The target is a DnaD domain-containing protein from Aeribacillus.

Target sequence: MLTNELNPSFYEHRNAQYFSLPLYIFNNEYKKDHHESIIEQHLHKNVKNRYFQVPEFVFKEFAKGNLSEVCVWILLTCFYLLHINKRNGFSEGEILQLVMEARKKTCSYPSLKKCFKHCVAELKRSGWIEQKNRLIFLKIF

Starting nanobody binder, numbered sequentially along the chain: QVQLQESGGGLVQAGGSLRLSCAASGSISNANTVGWYRQAPGKQREFVAISFLGLTAYAGSVKGRFTISRDNAKNTVYLQMNSLEPEDTAVYYCNVNLGGQDYWGQGTQVTVSA

A model of the two together, with the target as the first chain:
């Protein structure tokens, strides 16, 4: 059973490498701008403005079968919001809306909403997030 | 069981480009992840690029320069490497995770000269 206490392997996540994911996952404007002019390309040469960072452990746990697809999307959304808002703490509604929008072509809303609540509970139990005052906080970053 | 064979490595000058291919002996459409890793002499194997859930993620050192893609009909994973630097010199390995099992190719050498 997982607890809020950090074990040695889970603690190692805080020292892990981060992988870069494109912002267009959650912002179609970046996706629509892939045909940029030369001037726009120079203005966007700073690649950090086109990417957000996610710990590699998210992908490793997904590959091991320890995180479901919806759990992964919740975590990706939290790291995206952390990058955009520059602060921890996100409402469930905000997270759900972004996950639905990012996945609207691949999953129906009723199925996603049912899985969302289950996944929030799983992520809390496994120590990825905590929830206080109706806000979800990342515990691993 | 899936067998992976990388190709497309070689010697290239800094600033150049290479495209690596990884041919799988069976279907990879249901893979949890497909990816590219690399190992330079005396260093640990490190992540380069990974594809999962219709998304891609990259190591910070290669973002904006490398692109992972795949063609499920051909059971092939690609790594397009642009603006190569000497620090990209390594053996590049293809990895596929199917059903929780990791499968690895034998690797292809990439050497970037100054």
């Amino acid at each position: 059973m997982l607890t809020n206490e950090l074990n040695p392997s889970f603690y190692e996540h805080r020292n892990a490498q981060y992988f870069s994911l494109p912002l267009y996952i959650f912002n179609n404007e970046y996706k629509k701008d892939h045909h940029e002019s030369i001037i726009e390309q120079h203005l966007h040469k700073n690649v950090k403005n086109r990417y957000f960072q996610v710990p590699e452990f998210v992908f490793k746990e997904f590959a091991k079968g320890n995180l479901s697809e919806v759990c992964v999307w919740i975590l990706l959304t939290c790291f995206y919001l952390l990058h955009i808002n520059k602060r921890n703490g996100f409402s469930e509604g905000e997270i759900l809306q972004l996950v639905m929008e990012a996945r609207k072509k691949t999953c129906s809303y009723p199925s996603l909403k049912k899985c969302f609540k289950h996944c929030v509970a799983e992520l809390k139990r496994s120590g990825w997030i905590e929830q206080k005052n109706r806000l979800i906080f990342l515990k691993i970053f | 069981q899936v067998q992976l064979q990388e190709s497309g490595g070689g010697l290239v000058q800094a600033g150049g480009s290479l495209r690596l291919s990884c041919a799988a002996s069976g279907s990879i459409s249901n893979a949890n992840t497909v990816g590219w890793y690399r190992q330079a002499p005396g260093k640990q194997r490190e992540f380069v690029a990974i594809s999962f859930l219709g998304l891609t993620a990259y190591a910070g050192s290669v973002k904006g320069r490398f692109t992972i893609s795949r063609d499920n009909a051909k059971n092939t994973v690609y790594l397009q490497m642009n603006s190569l630097e000497p620090e990209d010199t390594a053996v590049y390995y293809c990895n596929v995770n199917l059903g929780g099992q990791d499968y690895w190719g034998q690797g292809t050498q990439v050497t970037v000269s100054a």

All structures and outcomes here are computed predictions, and none has been tested by experiment.

Swapped into the starting sequence, the mutation of Phe52 to Tyr severely impairs predicted binding. Phe52, in the binder's CDR2, rests against target Phe59 and Leu76, whereas the variant cannot be placed on the target with confidence. Tyrosine adds only a hydroxyl, which this nonpolar patch probably accommodates poorly.

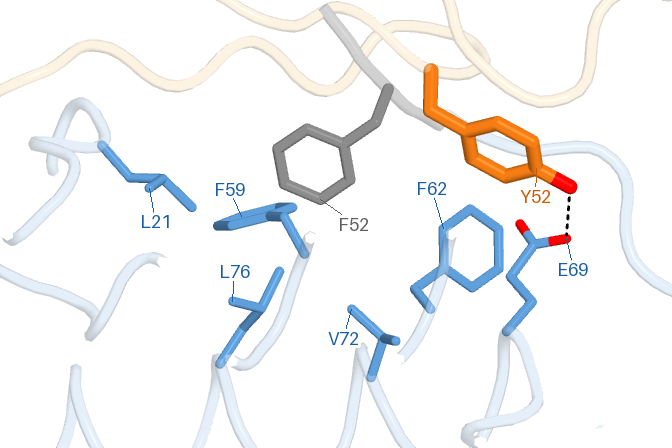
Phe52 to Tyr, with the old side chain gray, the new one orange and target residues, including Phe59 and Leu76, blue. These views use one predicted model apiece and draw its polar contacts as dashes; a bond that most other predictions lack is treated as absent in the text.

If you mutate binder Leu53 to Lys, predicted binding drops sharply. Leucine lies against target Phe62, Glu69 and Val72, and the lysine variant has no reliable pose. Pairing with Glu69 might look attractive, but the likely cost of putting a charge beside two hydrophobic residues seems to dominate.

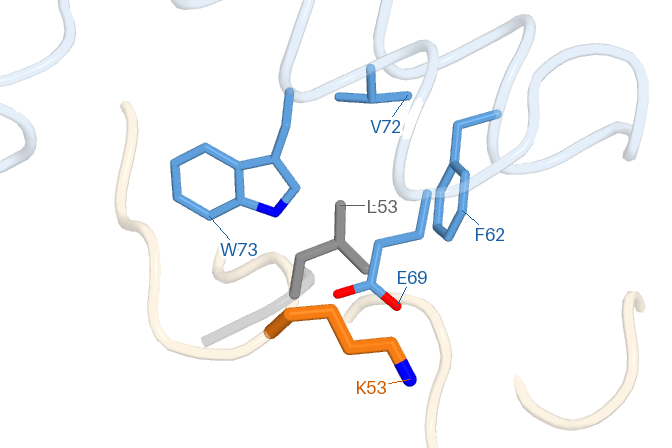
Leu53 to Lys among target Phe62, Glu69, Val72 and Trp73.

Modelled affinity after mutating Asn32 to Leu in CDR1 is reduced. Both side chains only graze target Phe62 and Ala63, so the contacts do not explain the loss.

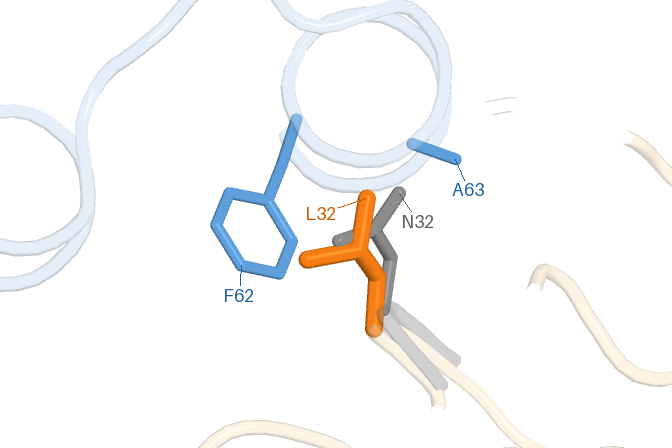
Asn32 to Leu beside target Phe62 and Ala63.

With Leu55 to Thr introduced in CDR2, the binder's expected affinity falls steeply. Leucine sits against target Ile25 and Trp73, which the shorter, more polar threonine scarcely reaches. A new hydrogen bond from the binder's Gly64 backbone to target Tyr51 apparently cannot make up for the lost hydrophobic contact.

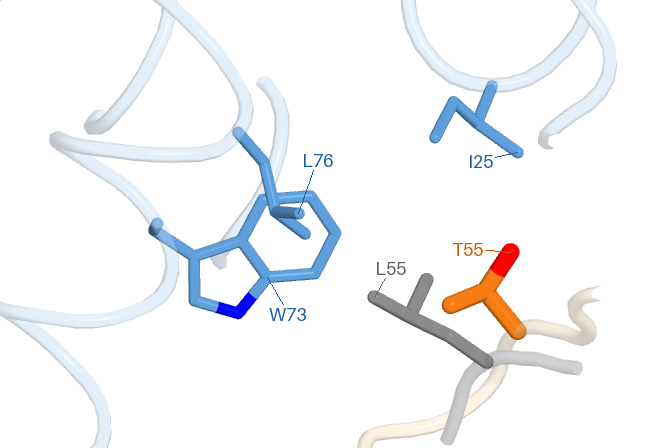
Leu55 to Thr near target Ile25, Trp73 and Leu76.

Made together in CDR2, Leu53 to Val, Leu55 to Tyr and Thr56 to Val greatly weaken predicted binding. The variant yields no trustworthy complex. It replaces both leucines that lie against the target's helices, along with a threonine that skims target Ser20, Leu21 and Pro22. Disturbed packing is a plausible cause, but no single mutation can be blamed.

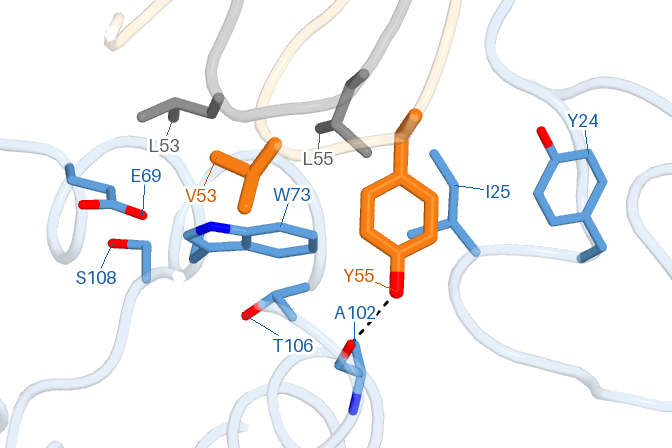
Leu55 to Tyr and Leu53 to Val, with target residues including Ile25, Glu69 and Trp73.

If you mutate binder Ala57 to Asp, Tyr58 to Ile and Ala59 to Thr, computed binding goes far down. In the parent sequence, still the starting design, Ala57 nestles against target Phe19 and Leu21, Tyr58 makes a backbone-to-backbone hydrogen bond with target Ser20, and Ala59 has no lasting contact. The variant's pose is uncertain. A carboxylate against that hydrophobic strand is one suspect, though the three effects are not separated.

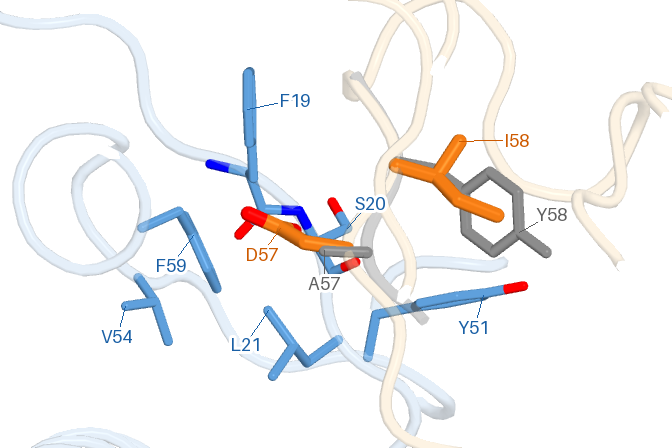
Ala57 to Asp and Tyr58 to Ile, laid onto the parent's pose near target Phe19, Ser20 and Leu21.

Predicted affinity after the CDR2 mutations Leu53 to Ala, Thr56 to Ser and Tyr58 to Thr is much reduced. Alanine gives up the leucine's packing and only brushes target Glu69 and Arg103. Binder Ser56 stays peripheral, and Thr58 keeps the backbone bond to target Ser20. Elsewhere, binder Phe52 gains contact with target Val72, and binder Gly60 pairs its backbone with that of target Tyr18. Lost bulk at position 53 may outweigh these gains, although this variant does not isolate it.

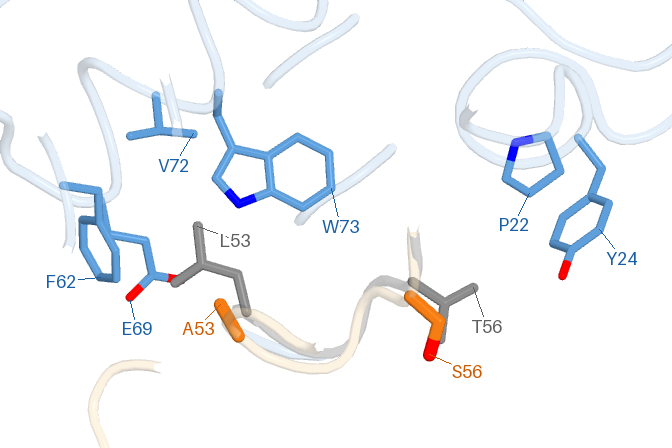
Leu53 to Ala and Thr56 to Ser, with target residues including Pro22, Phe62, Glu69 and Val72.

With Thr56 to Trp introduced, the binder's modelled affinity falls. Threonine makes glancing contact with target Ser20, Leu21 and Pro22. Tryptophan trades Leu21 for target Tyr24 and Glu36, but every contact remains light, suggesting that the large ring finds no pocket here.

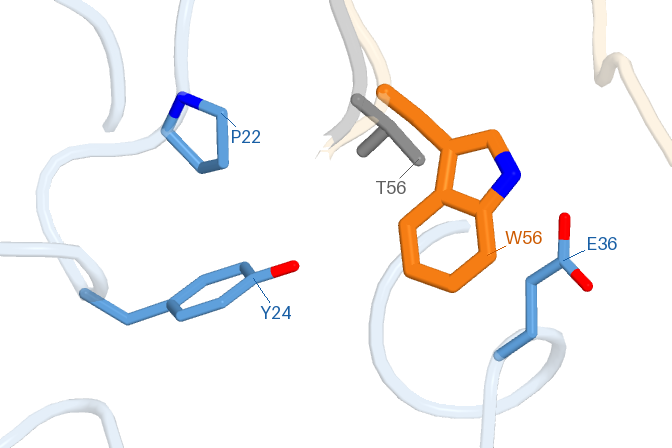
Thr56 to Trp near target Pro22, Tyr24 and Glu36.

Swapped into the parent sequence, Leu53 to Ile leaves predicted binding about the same. Isoleucine retains the contacts with target Phe62, Glu69 and Val72 and adds Trp73, so a hydrophobic side chain of equal size appears to serve. The mutation is not kept, and the starting design remains the parent.

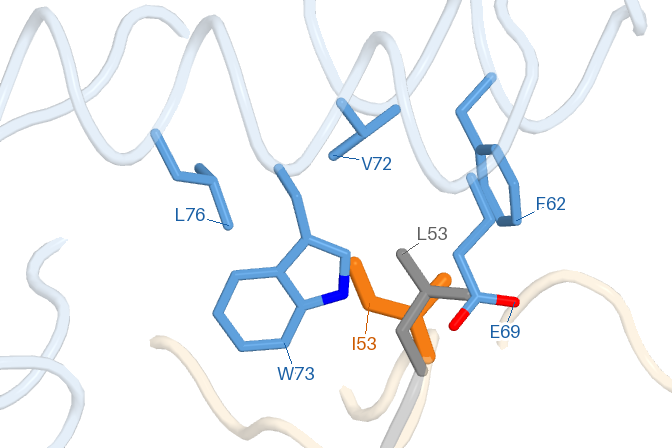
Leu53 to Ile among target Phe62, Glu69, Val72, Trp73 and Leu76.

If you mutate binder Asn32 to Arg, predicted binding goes up. Where asparagine hardly meets target Phe62 and Ala63, arginine lies against both and hydrogen bonds to the Phe62 backbone. Its long chain and hydrogen-donating tip probably supply a combination that neither asparagine nor leucine offers. This variant becomes the parent sequence.

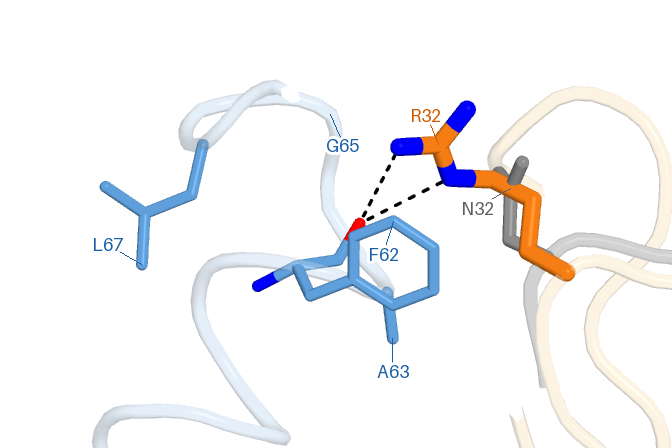
Asn32 to Arg beside target Phe62, Ala63, Gly65 and Leu67.

Expected affinity after mutating binder Arg32 to Pro is reduced. Proline still presses against target Phe62, but the hydrogen bond and the packing with target Ala63 disappear. This supports the idea that reach and a donor group matter here, though proline may also constrain CDR1.

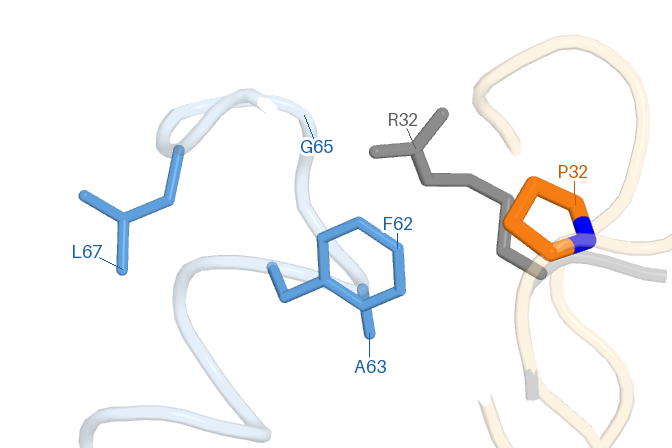
Arg32 to Pro beside target Phe62, Ala63, Gly65 and Leu67.

With Phe52 to Arg introduced, the binder's computed affinity plunges. In the parent, the phenyl ring contacts target Phe59, Phe62 and Leu76, and with arginine no dependable pose emerges. As with tyrosine, a polar group seems ill suited to this hydrophobic cluster.

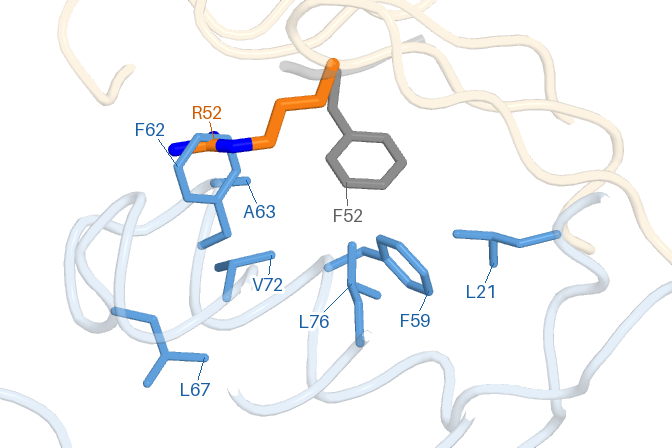
Phe52 to Arg, laid onto the parent's pose near target Phe59, Phe62 and Leu76.

Placed in the parent sequence, Ile50 to Leu boosts predicted binding. This CDR2 isoleucine contacts target Phe19, and leucine keeps that contact while also reaching target Phe59. Moving the branch one carbon outward apparently lets the side chain bridge two aromatic rings, one on a strand and one on a helix. The parent sequence now carries Leu50 as well as Arg32.

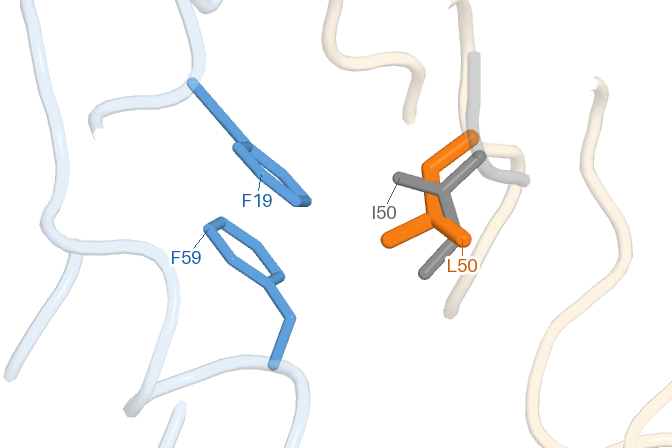
Ile50 to Leu beside target Phe19 and Phe59.

If you mutate binder Thr56 to Ala, Leu98 to Arg and Asp102 to Glu, modelled binding improves. Alanine remains in light contact with target Ser20, Leu21 and Pro22 but no longer brushes Tyr24. Positions 98 and 102, in CDR3, have no persistent target contact before or after. Elsewhere, binder Arg32 gains packing against target Gly65, and binder Thr33 against target Ala63. The contacts do not reveal which mutation helps, and all three pass into the parent sequence.

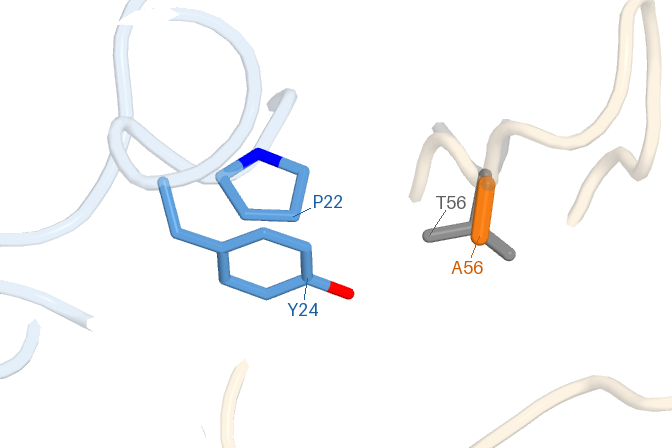
Thr56 to Ala near target Pro22 and Tyr24.

Predicted affinity after mutating binder Leu53 to Ser is lower. Serine stays against target Glu69 and hydrogen bonds to it and to Trp73, but loses the leucine's packing with target Phe62 and Val72. The new polar bonds seem to be worth less than the hydrophobic contact they replace.

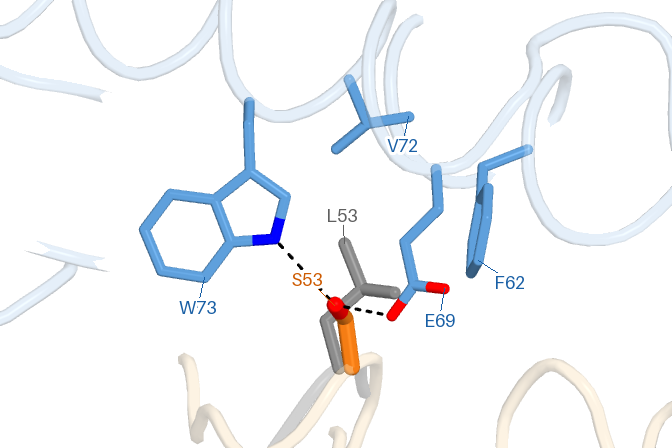
Leu53 to Ser among target Phe62, Glu69, Val72 and Trp73.

With Phe52 to Tyr introduced into the current parent sequence, expected affinity falls. This time the variant holds its pose, and tyrosine contacts target Phe59 and Leu76 just as phenylalanine does. The contacts alone do not explain the loss, though burying a hydroxyl could. The penalty is milder than in the starting design, perhaps because the rest of the interface now gives more support, and Phe52 is retained.

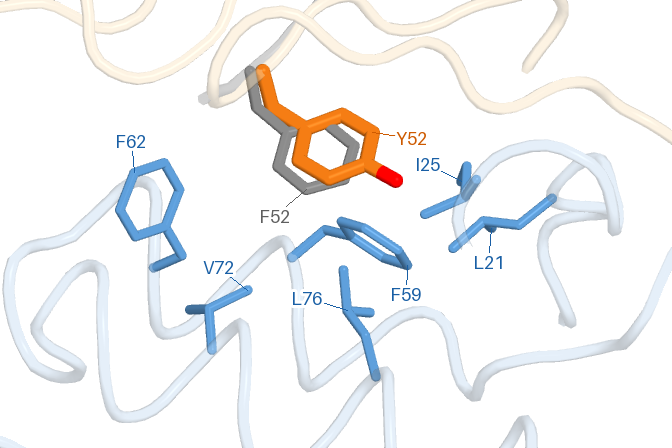
Phe52 to Tyr, with target residues including Phe59, Phe62 and Leu76.

The best design overall combines Asn32 to Arg, Ile50 to Leu, Thr56 to Ala, Leu98 to Arg and Asp102 to Glu. It is predicted to bind far better than the starting nanobody, and its interface is modelled with confidence.

Final sequence: QVQLQESGGGLVQAGGSLRLSCAASGSISNARTVGWYRQAPGKQREFVALSFLGLAAYAGSVKGRFTISRDNAKNTVYLQMNSLEPEDTAVYYCNVNRGGQEYWGQGTQVTVSA

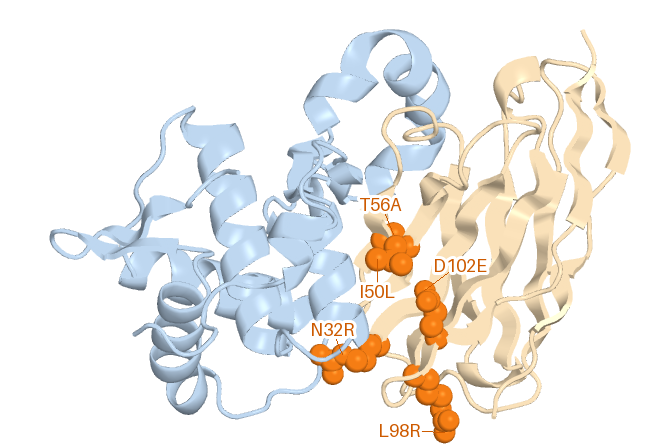
The whole final complex, with the target pale blue, the binder pale orange and the side chains that differ from the start shown as orange spheres.

Against this target, the predictions favor a hydrophobic CDR2 with closely fitted side chains. On the binder, that means Phe52 against target Phe59 and Leu76, Leu50 spanning target Phe19 and Phe59, leucine or isoleucine at 53 against target Phe62, Glu69 and Val72, and Leu55 against target Ile25 and Trp73. Along the target's strand, the binder's small Ala57 meets Phe19 and Leu21, and its Tyr58 backbone pairs with Ser20, although neither position is tested alone.

Around this core, the predictions favor a long hydrogen bond donor at binder position 32, where arginine in the final design bonds to the backbones of target Phe62 and Leu67. Binder Thr33, Phe47, Lys63, Gly64 and Asn97 add contacts, but their preferences are unexplored. The predictions argue against polar or charged side chains at binder positions 52 and 53, a short polar one at 55, a bulky ring at 56, and leucine or proline at 32. They also caution against giving up hydrophobic packing in the core to gain a hydrogen bond.